# Antibody Fv design against an SH3 domain-containing protein

The target is an SH3 domain-containing protein from Enterobacteriaceae.

Target sequence: MSNFTELAVTGNVKTTMGVFTRRDNPSVFSPVAHELPAGSRVTIHGAVVGDAVEGNAHWYRVGEDTYIWAGACTRLEPYPEFPEMIRPNWIAIILHER

Starting heavy (HC) and light (LC) chains, each numbered sequentially: VH: QVQLKESGPGLVQPSQTLSLTCTVSGFSLTRYIVNWVRQATGRGLEWMGGVDYSGGETYNSALKSRLTITRDTSKSQVFLKMHSLQSEDTATYYCARGPDWLGHAESGRYAWGQGTTVTVSS VL: DIQMTQSPASLSASLGETVTIECRASEDIYDRLAWYQQKPGKSPQLLIYNANTLDTGVPSRFSGSGSGTQYSLKINSLQSEDVASYFCQHDDGNLWTFGGGTKLELK

Modelled complex:
Amino acid sequence: MSNFTELAVTGNVKTTMGVFTRRDNPSVFSPVAHELPAGSRVTIHGAVVGDAVEGNAHWYRVGEDTYIWAGACTRLEPYPEFPEMIRPNWIAIILHER
Amino acid sequence: QVQLKESGPGLVQPSQTLSLTCTVSGFSLTRYIVNWVRQATGRGLEWMGGVDYSGGETYNSALKSRLTITRDTSKSQVFLKMHSLQSEDTATYYCARGPDWLGHAESGRYAWGQGTTVTVSS
Amino acid sequence: DIQMTQSPASLSASLGETVTIECRASEDIYDRLAWYQQKPGKSPQLLIYNANTLDTGVPSRFSGSGSGTQYSLKINSLQSEDVASYFCQHDDGNLWTFGGGTKLELK
Repeated sequence: MSNFTELAVTGNVKTTMGVFTRRDNPSVFSPVAHELPAGSRVTIHGAVVGDAVEGNAHWYRVGEDTYIWAGACTRLEPYPEFPEMIRPNWIAIILHER
Repeated sequence: QVQLKESGPGLVQPSQTLSLTCTVSGFSLTRYIVNWVRQATGRGLEWMGGVDYSGGETYNSALKSRLTITRDTSKSQVFLKMHSLQSEDTATYYCARGPDWLGHAESGRYAWGQGTTVTVSS
Repeated sequence: DIQMTQSPASLSASLGETVTIECRASEDIYDRLAWYQQKPGKSPQLLIYNANTLDTGVPSRFSGSGSGTQYSLKINSLQSEDVASYFCQHDDGNLWTFGGGTKLELK
């Protein structure tokens, strides 16, 4: 089962740097789909928590199975309430979450 | 100026371990992937593997069982260690850098070292 | 894994001719393809990246084209300094795959 959940959100952002979109998973270990120069307009279709880059794990889905790191994009307003990452078992035990 | 330079022994005996160093300048190992590529005389280029800005390692599956790539970011060095050398491992070994793994490519796309020739003598 | 098939393996041409070298990928590579020139005893030198973008300082007689799985390098008006080996490369962001190369010689 995937450790990533997606929040349904639509919007438009622009890239703030040169950035790759990634196929299949919101991760820099997934294959590159497209290279976007800074200032590219991007339509988003979902918000997901993926692999962290520089401490930021927020990603947008921009195609059927294509993702962009949100840290390379202008901030969406309102900023999505990205789903909490699936916690390790030891955190769930300690917090006794219900 | 982006530069990469390979160094290591030119002659190694069969069954021994190869150790090579790539010393880089003009860019940070914390932002770029550095790859190792080899080329036997008169042959094509074979990608061996690389190490990313977080220290994560990716290997050619054909070489993975005997290949380790590591780095020391404070010395701007990337290392290649390959065990169980055979005559087929005689090649010129290159280190090379592409764009950073985010796609931020302000300082050129691909840069290659001059290569170092390794001969595995019988 | 993606495979890159490059053709021809060798090519002879006369000065002033136009030559074309082909590279085929086993699946869509999203235009992430580079072309290199390599002279004997030297490291590869980048000519073209992203299928059709010339690297800085590369003569305009070189051009790249293609999309999807089929790509080409074209050399217009062949010069003596163009005698070299040429190869394509796919870079998926993590893995590099090279074509087998094309050795270009003068007639």

All structures, and all gains or losses in binding, are computed rather than measured.

## Round 1: LC D92I

LC D92I, in CDR-L3, is predicted to diminish binding sharply. The aspartate makes a backbone-to-backbone hydrogen bond with target V32, in a loop. The variant has no reliable pose, so its contacts cannot explain the loss, though a branched, hydrophobic side chain may fit poorly beside that bond. The starting design stays.

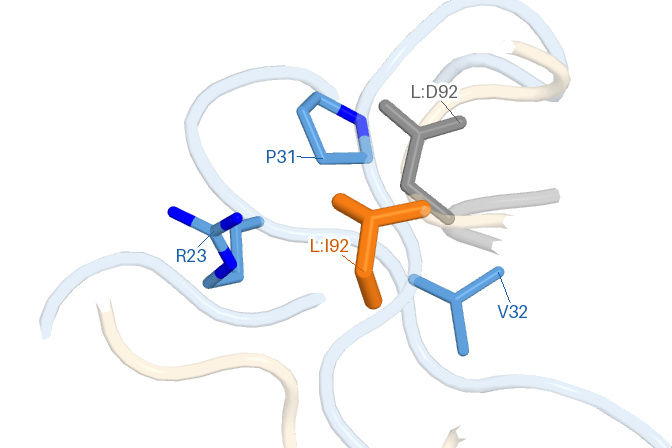
LC D92I is overlaid on the earlier pose near target R23, P31 and V32, with the old side chain gray, the new one orange and the target blue. The close-ups each come from a single predicted structure, whose polar contacts are dashed; only those that persist from model to model count as bonds in the text.

## Round 2: HC W101K and LC N94L

With HC W101K and LC N94L, predicted affinity increases. In CDR-H3, lysine keeps the tryptophan's backbone hydrogen bond to target R22 and its packing against target V28, so neither contact needs the ring. In CDR-L3, the asparagine only grazes target F29 and S30, whereas leucine rests against both and reaches target P31. Better nonpolar coverage of this loop may explain the gain, but the replacements are not tested separately. Both are carried forward.

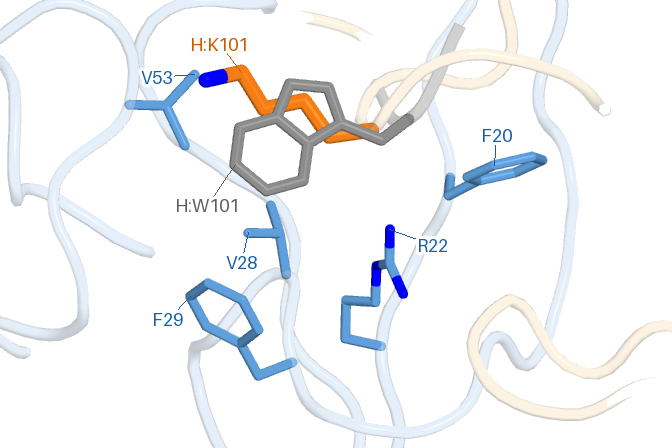
HC W101K is shown with target F20, R22, V28, F29 and V53.

## Round 3: HC T58I

HC T58I is predicted to be tolerated, leaving binding about the same. Neither side chain at this CDR-H2 position makes lasting contact with the target. Elsewhere, HC R31 gains a salt bridge with target E54 while LC L94 loses contact with target S30 and P31, shifts that may offset each other. The replacement is not kept.

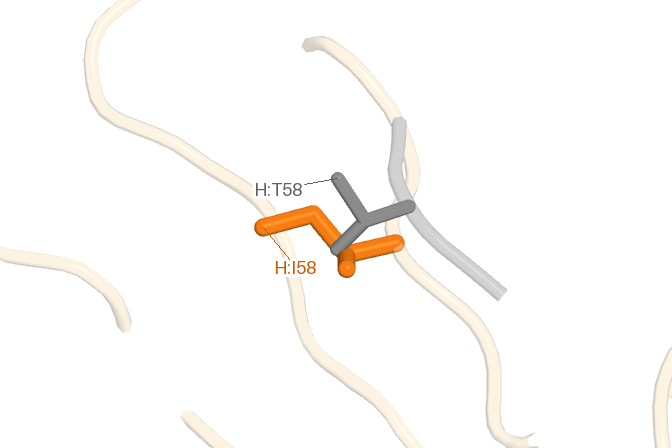
HC T58I is shown, with no target residue close enough to draw.

## Round 4: HC D52N and HC P99L

The modelled interaction gets stronger with HC D52N and HC P99L. In CDR-H2, the aspartate lies against target F29; the neutral asparagine only brushes it, and HC S54 takes up contact with that ring. In CDR-H3, leucine keeps the proline's contact with target F20, an aromatic strand residue well suited to a hydrophobic partner.

LC R32 trades target F20 for A33, and LC L94 loses target F29 and S30. This rearrangement does not reveal which replacement helps. Both join the best design so far.

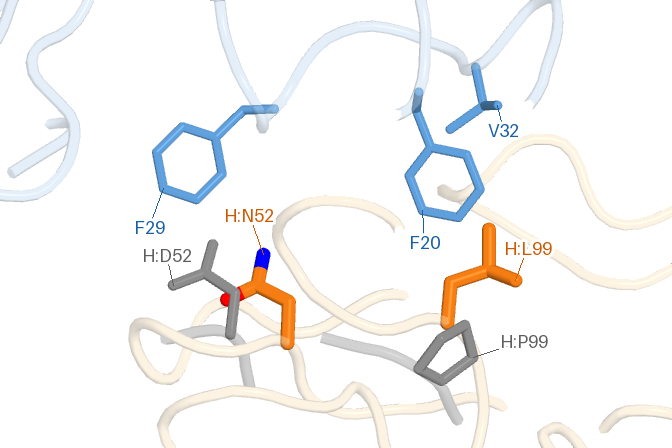
HC P99L and HC D52N appear beside target F20, F29 and V32.

## Round 5: HC S54Y and LC R32N

Combining HC S54Y with LC R32N is computed to be highly unfavorable. The serine contacts target F29, and the arginine, in CDR-L1, lies along target V32 and A33. No dependable pose emerges for the variant. Tyrosine could crowd the target loop, or asparagine could be too short to replace arginine, but the cause is unresolved. Both are dropped.

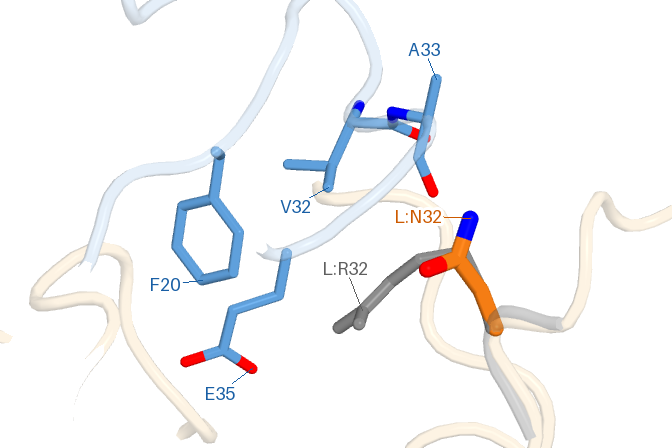
LC R32N is overlaid on the earlier pose near target F20, V32, A33 and E35.

## Round 6: HC Y53T

Predicted affinity decreases steeply with HC Y53T. This CDR-H2 tyrosine hydrogen-bonds to the backbone of target V28 and packs against target V28 and F29. The variant cannot be placed with confidence. Threonine retains a hydroxyl but probably lacks the reach and broad surface to do both jobs, and the tyrosine stays.

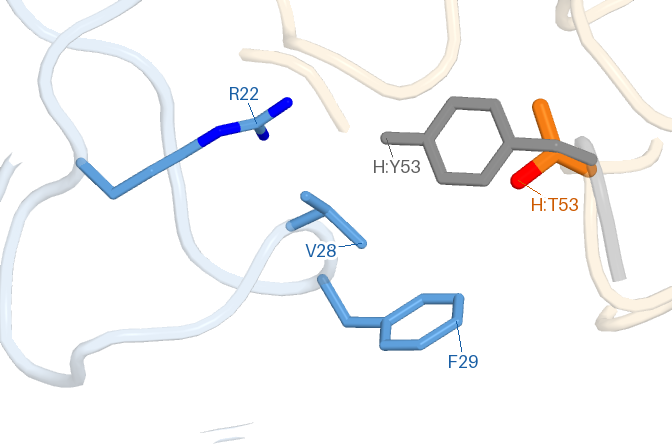
HC Y53T is overlaid on the earlier pose beside target R22, V28 and F29.

## Round 7: LC N50R

LC N50R is predicted to be damaging. The CDR-L2 asparagine hydrogen-bonds to target E35, on a strand. Arginine packs against that glutamate and forms a salt bridge with it, and LC R32 gains one too. These apparently attractive contacts do not explain the loss. With HC R109 also paired to target E35, another positive charge may overcrowd the site. Asparagine is retained.

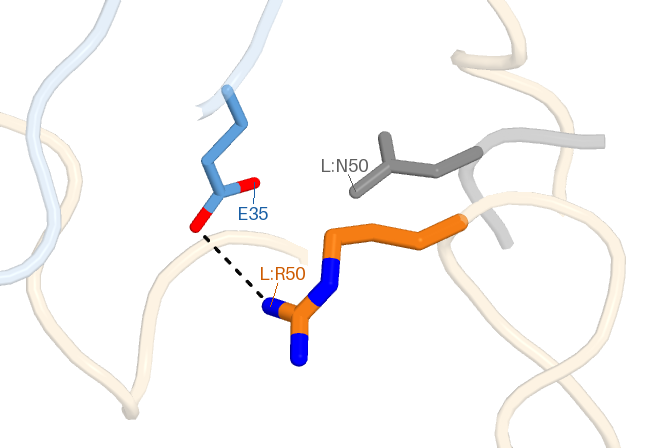
LC N50R is shown next to target E35.

## Round 8: HC D100S

HC D100S is predicted to boost binding. The CDR-H3 aspartate only skims target F20, and serine makes similarly light contact with target F20 and R22. However, HC H104 now packs against target F20. The benefit may be indirect, with a small, uncharged polar residue letting the loop settle around the aromatic ring. Serine enters the best design so far.

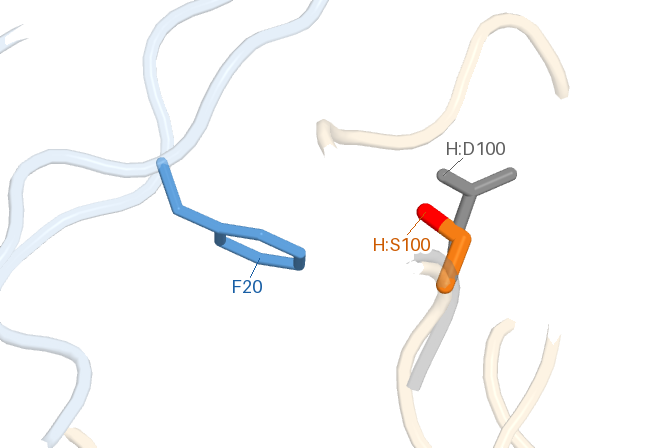
HC D100S is shown near target F20.

## Round 9: HC S100G and LC R32K

The modelled interaction gets weaker with HC S100G and LC R32K. Glycine keeps the serine's faint contacts, but HC H104 no longer packs against target F20. Lysine preserves the arginine's charge and its contact with target V32, yet misses target A33. A more flexible CDR-H3, the shorter basic side chain or both could be responsible. Neither is adopted.

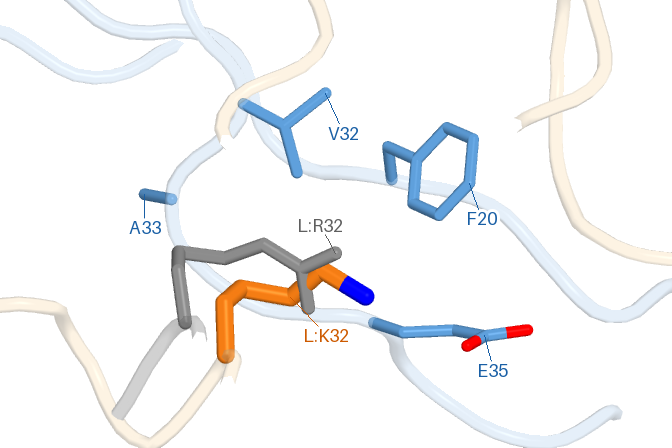
LC R32K appears with target F20, V32, A33 and E35.

## Round 10: HC L102E and LC R32M

HC L102E with LC R32M is predicted to be severely damaging. The CDR-H3 leucine sits against target M17, V53 and W69, and its backbone hydrogen-bonds to that of target F20. Glutamate loses these contacts and brings a negative charge close to target E54, a likely mismatch for a hydrophobic patch with an acidic neighbor.

Methionine at LC 32, like lysine, reaches target V32 but not A33. HC L99 also loses contact with target V32. The blame cannot be divided between the replacements, and both are discarded.

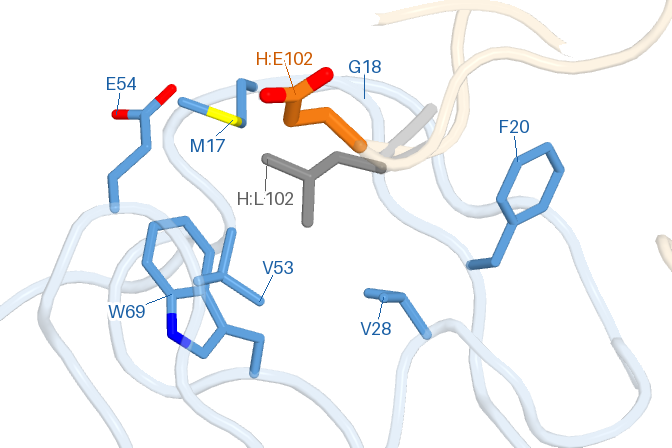
HC L102E is shown among target M17, F20, V53, E54 and W69.

## Round 11: HC L99V and LC Y49Q

For HC L99V and LC Y49Q together, predicted affinity decreases greatly. Leucine spans target F20 and V32, while the shorter valine reaches only F20, and HC H104 loses its packing on that ring. The framework tyrosine just grazes target E35, and glutamine makes no persistent contact. Thinner hydrophobic packing is a plausible cause, although the tyrosine could also support nearby loops. The pair is not kept.

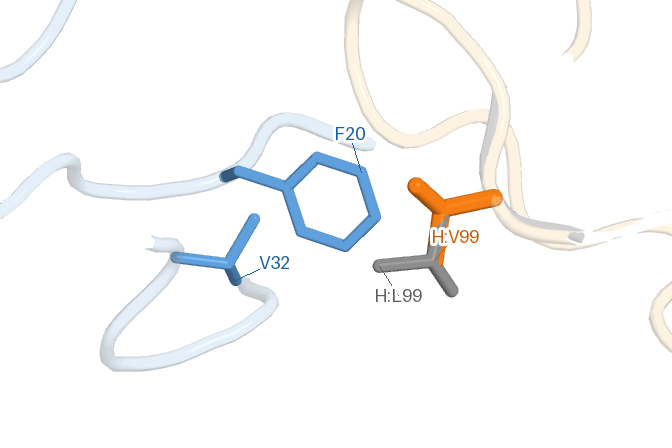
HC L99V is shown beside target F20 and V32.

## Round 12: HC S54N and LC D92H

Pairing HC S54N with LC D92H is computed to be unfavorable. Asparagine maintains the serine's contact with target F29. Histidine keeps the backbone hydrogen bond to target V32 and adds contact with target P31.

The losses lie elsewhere: HC Y53 gives up its hydrogen bond to target V28, HC L99 leaves target V32, and LC L94 leaves target P31. Either larger side chain may shift how the antibody sits on this loop. The best design so far is unchanged.

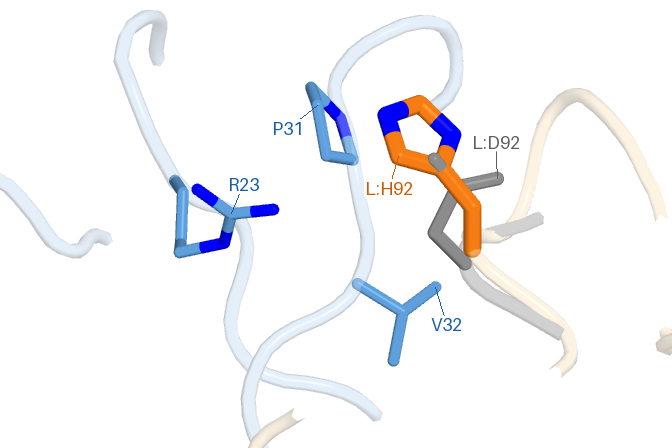
LC D92H appears with target R23, P31 and V32.

## Round 13: LC D92W

LC D92W alone is predicted to diminish binding substantially. Tryptophan packs against target R23 and P31, but the backbone hydrogen bond to target V32 disappears. LC Y30 and LC R32 both lose target A33, and LC L94 moves from target P31 to F29. Taken with the isoleucine and histidine variants, this suggests that the position accommodates bulky or hydrophobic side chains poorly. Aspartate stays.

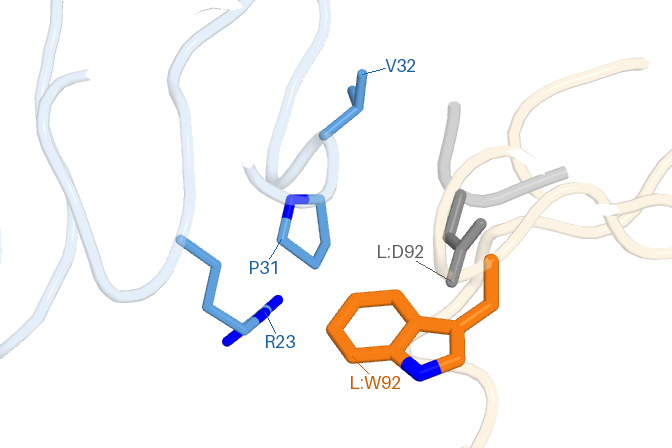
LC D92W is shown beside target R23, P31 and V32.

## Round 14: HC H104L and LC N50P

The modelled interaction gets much weaker with HC H104L and LC N50P. The CDR-H3 histidine packs against target F20 and makes a backbone hydrogen bond to target E35, whereas leucine only brushes target G18 and E35. Proline cannot donate the asparagine's hydrogen bond and makes no stable contact. Losing two polar links to the glutamate, along with the ring packing, probably accounts for the drop. Neither replacement is retained.

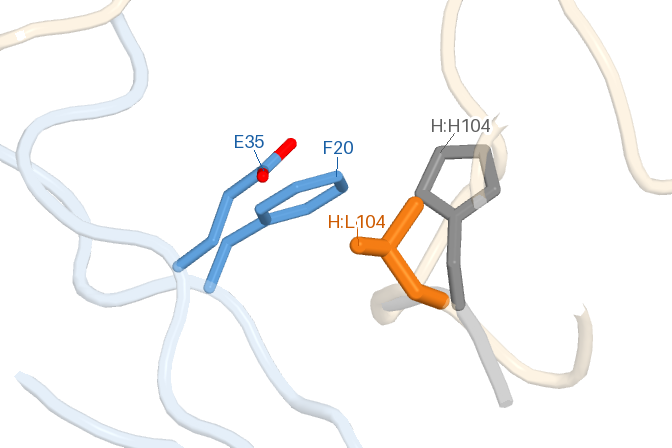
HC H104L is shown with target F20 and E35.

## Round 15: HC L99F and HC K101L

Together, HC L99F and HC K101L are computed to be strongly unfavorable. Phenylalanine still contacts target F20 and V32. Leucine at HC 101 preserves the backbone hydrogen bond to target R22 and the packing against target V28. These unchanged contacts leave the loss unexplained, and both replacements are set aside.

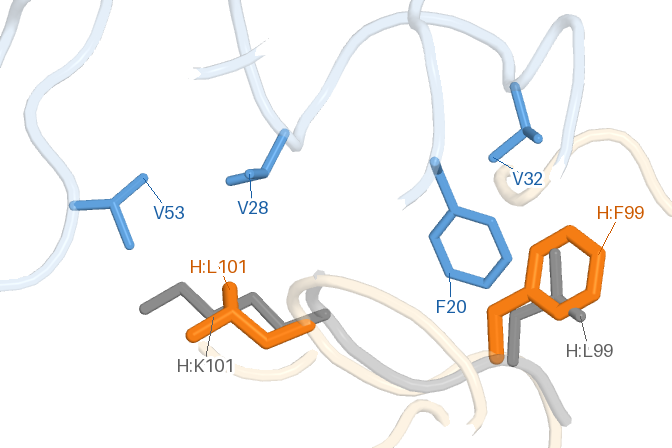
HC K101L and HC L99F appear with target F20, V28, V32 and V53.

## The resulting design

The best design overall comes from round 8 and carries HC D52N, P99L, D100S and W101K, plus LC N94L. Its predicted binding is far stronger than that of the starting design, and its interface is modelled with confidence.

Final sequences: VH: QVQLKESGPGLVQPSQTLSLTCTVSGFSLTRYIVNWVRQATGRGLEWMGGVNYSGGETYNSALKSRLTITRDTSKSQVFLKMHSLQSEDTATYYCARGLSKLGHAESGRYAWGQGTTVTVSS VL: DIQMTQSPASLSASLGETVTIECRASEDIYDRLAWYQQKPGKSPQLLIYNANTLDTGVPSRFSGSGSGTQYSLKINSLQSEDVASYFCQHDDGLLWTFGGGTKLELK

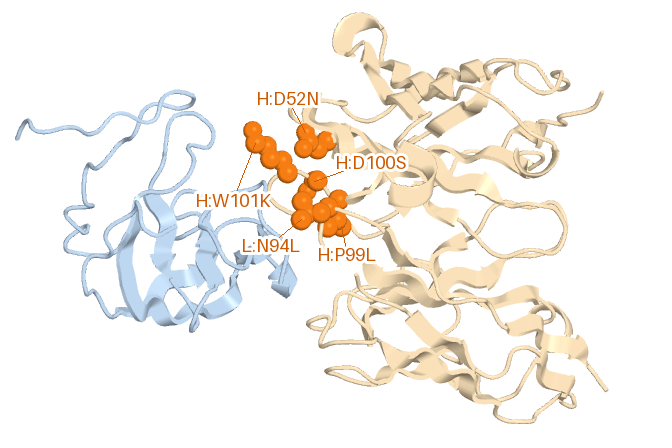
The whole final complex shows the target in pale blue, the antibody in pale orange and the side chains that differ from the start as orange spheres.

## What this target wants from a binder

The predictions favor hydrophobic packing from CDR-H3, anchored by backbone hydrogen bonds. Leucine at HC 102 covers target M17, V53 and W69 while bonding to the F20 backbone. Leucine at HC 99 bridges target F20 and V32, and histidine at HC 104 also contacts target F20. Serine is preferred to aspartate at HC 100, and lysine serves at HC 101, against target V28.

Along the target loop from V28 to V32, the models favor tyrosine at HC 53, a small serine at HC 54, leucine at LC 94 and aspartate at LC 92. LC Y30 covers target R23 and A33, and the long LC R32 spans target V32 and A33. Target E35 is served by a salt bridge from HC R109 and hydrogen bonds from LC N50 and HC H104.

The clearest predicted penalties, each from a single replacement, come from threonine at HC 53, arginine at LC 50, and isoleucine or tryptophan at LC 92. Paired replacements also caution against an acid at HC 102, smaller or larger side chains at HC 99, enlarging HC 54, replacing LC R32 and removing hydrogen bonds to target E35. An added contact alone is a poor guide here, since several variants gain one and still lose predicted affinity.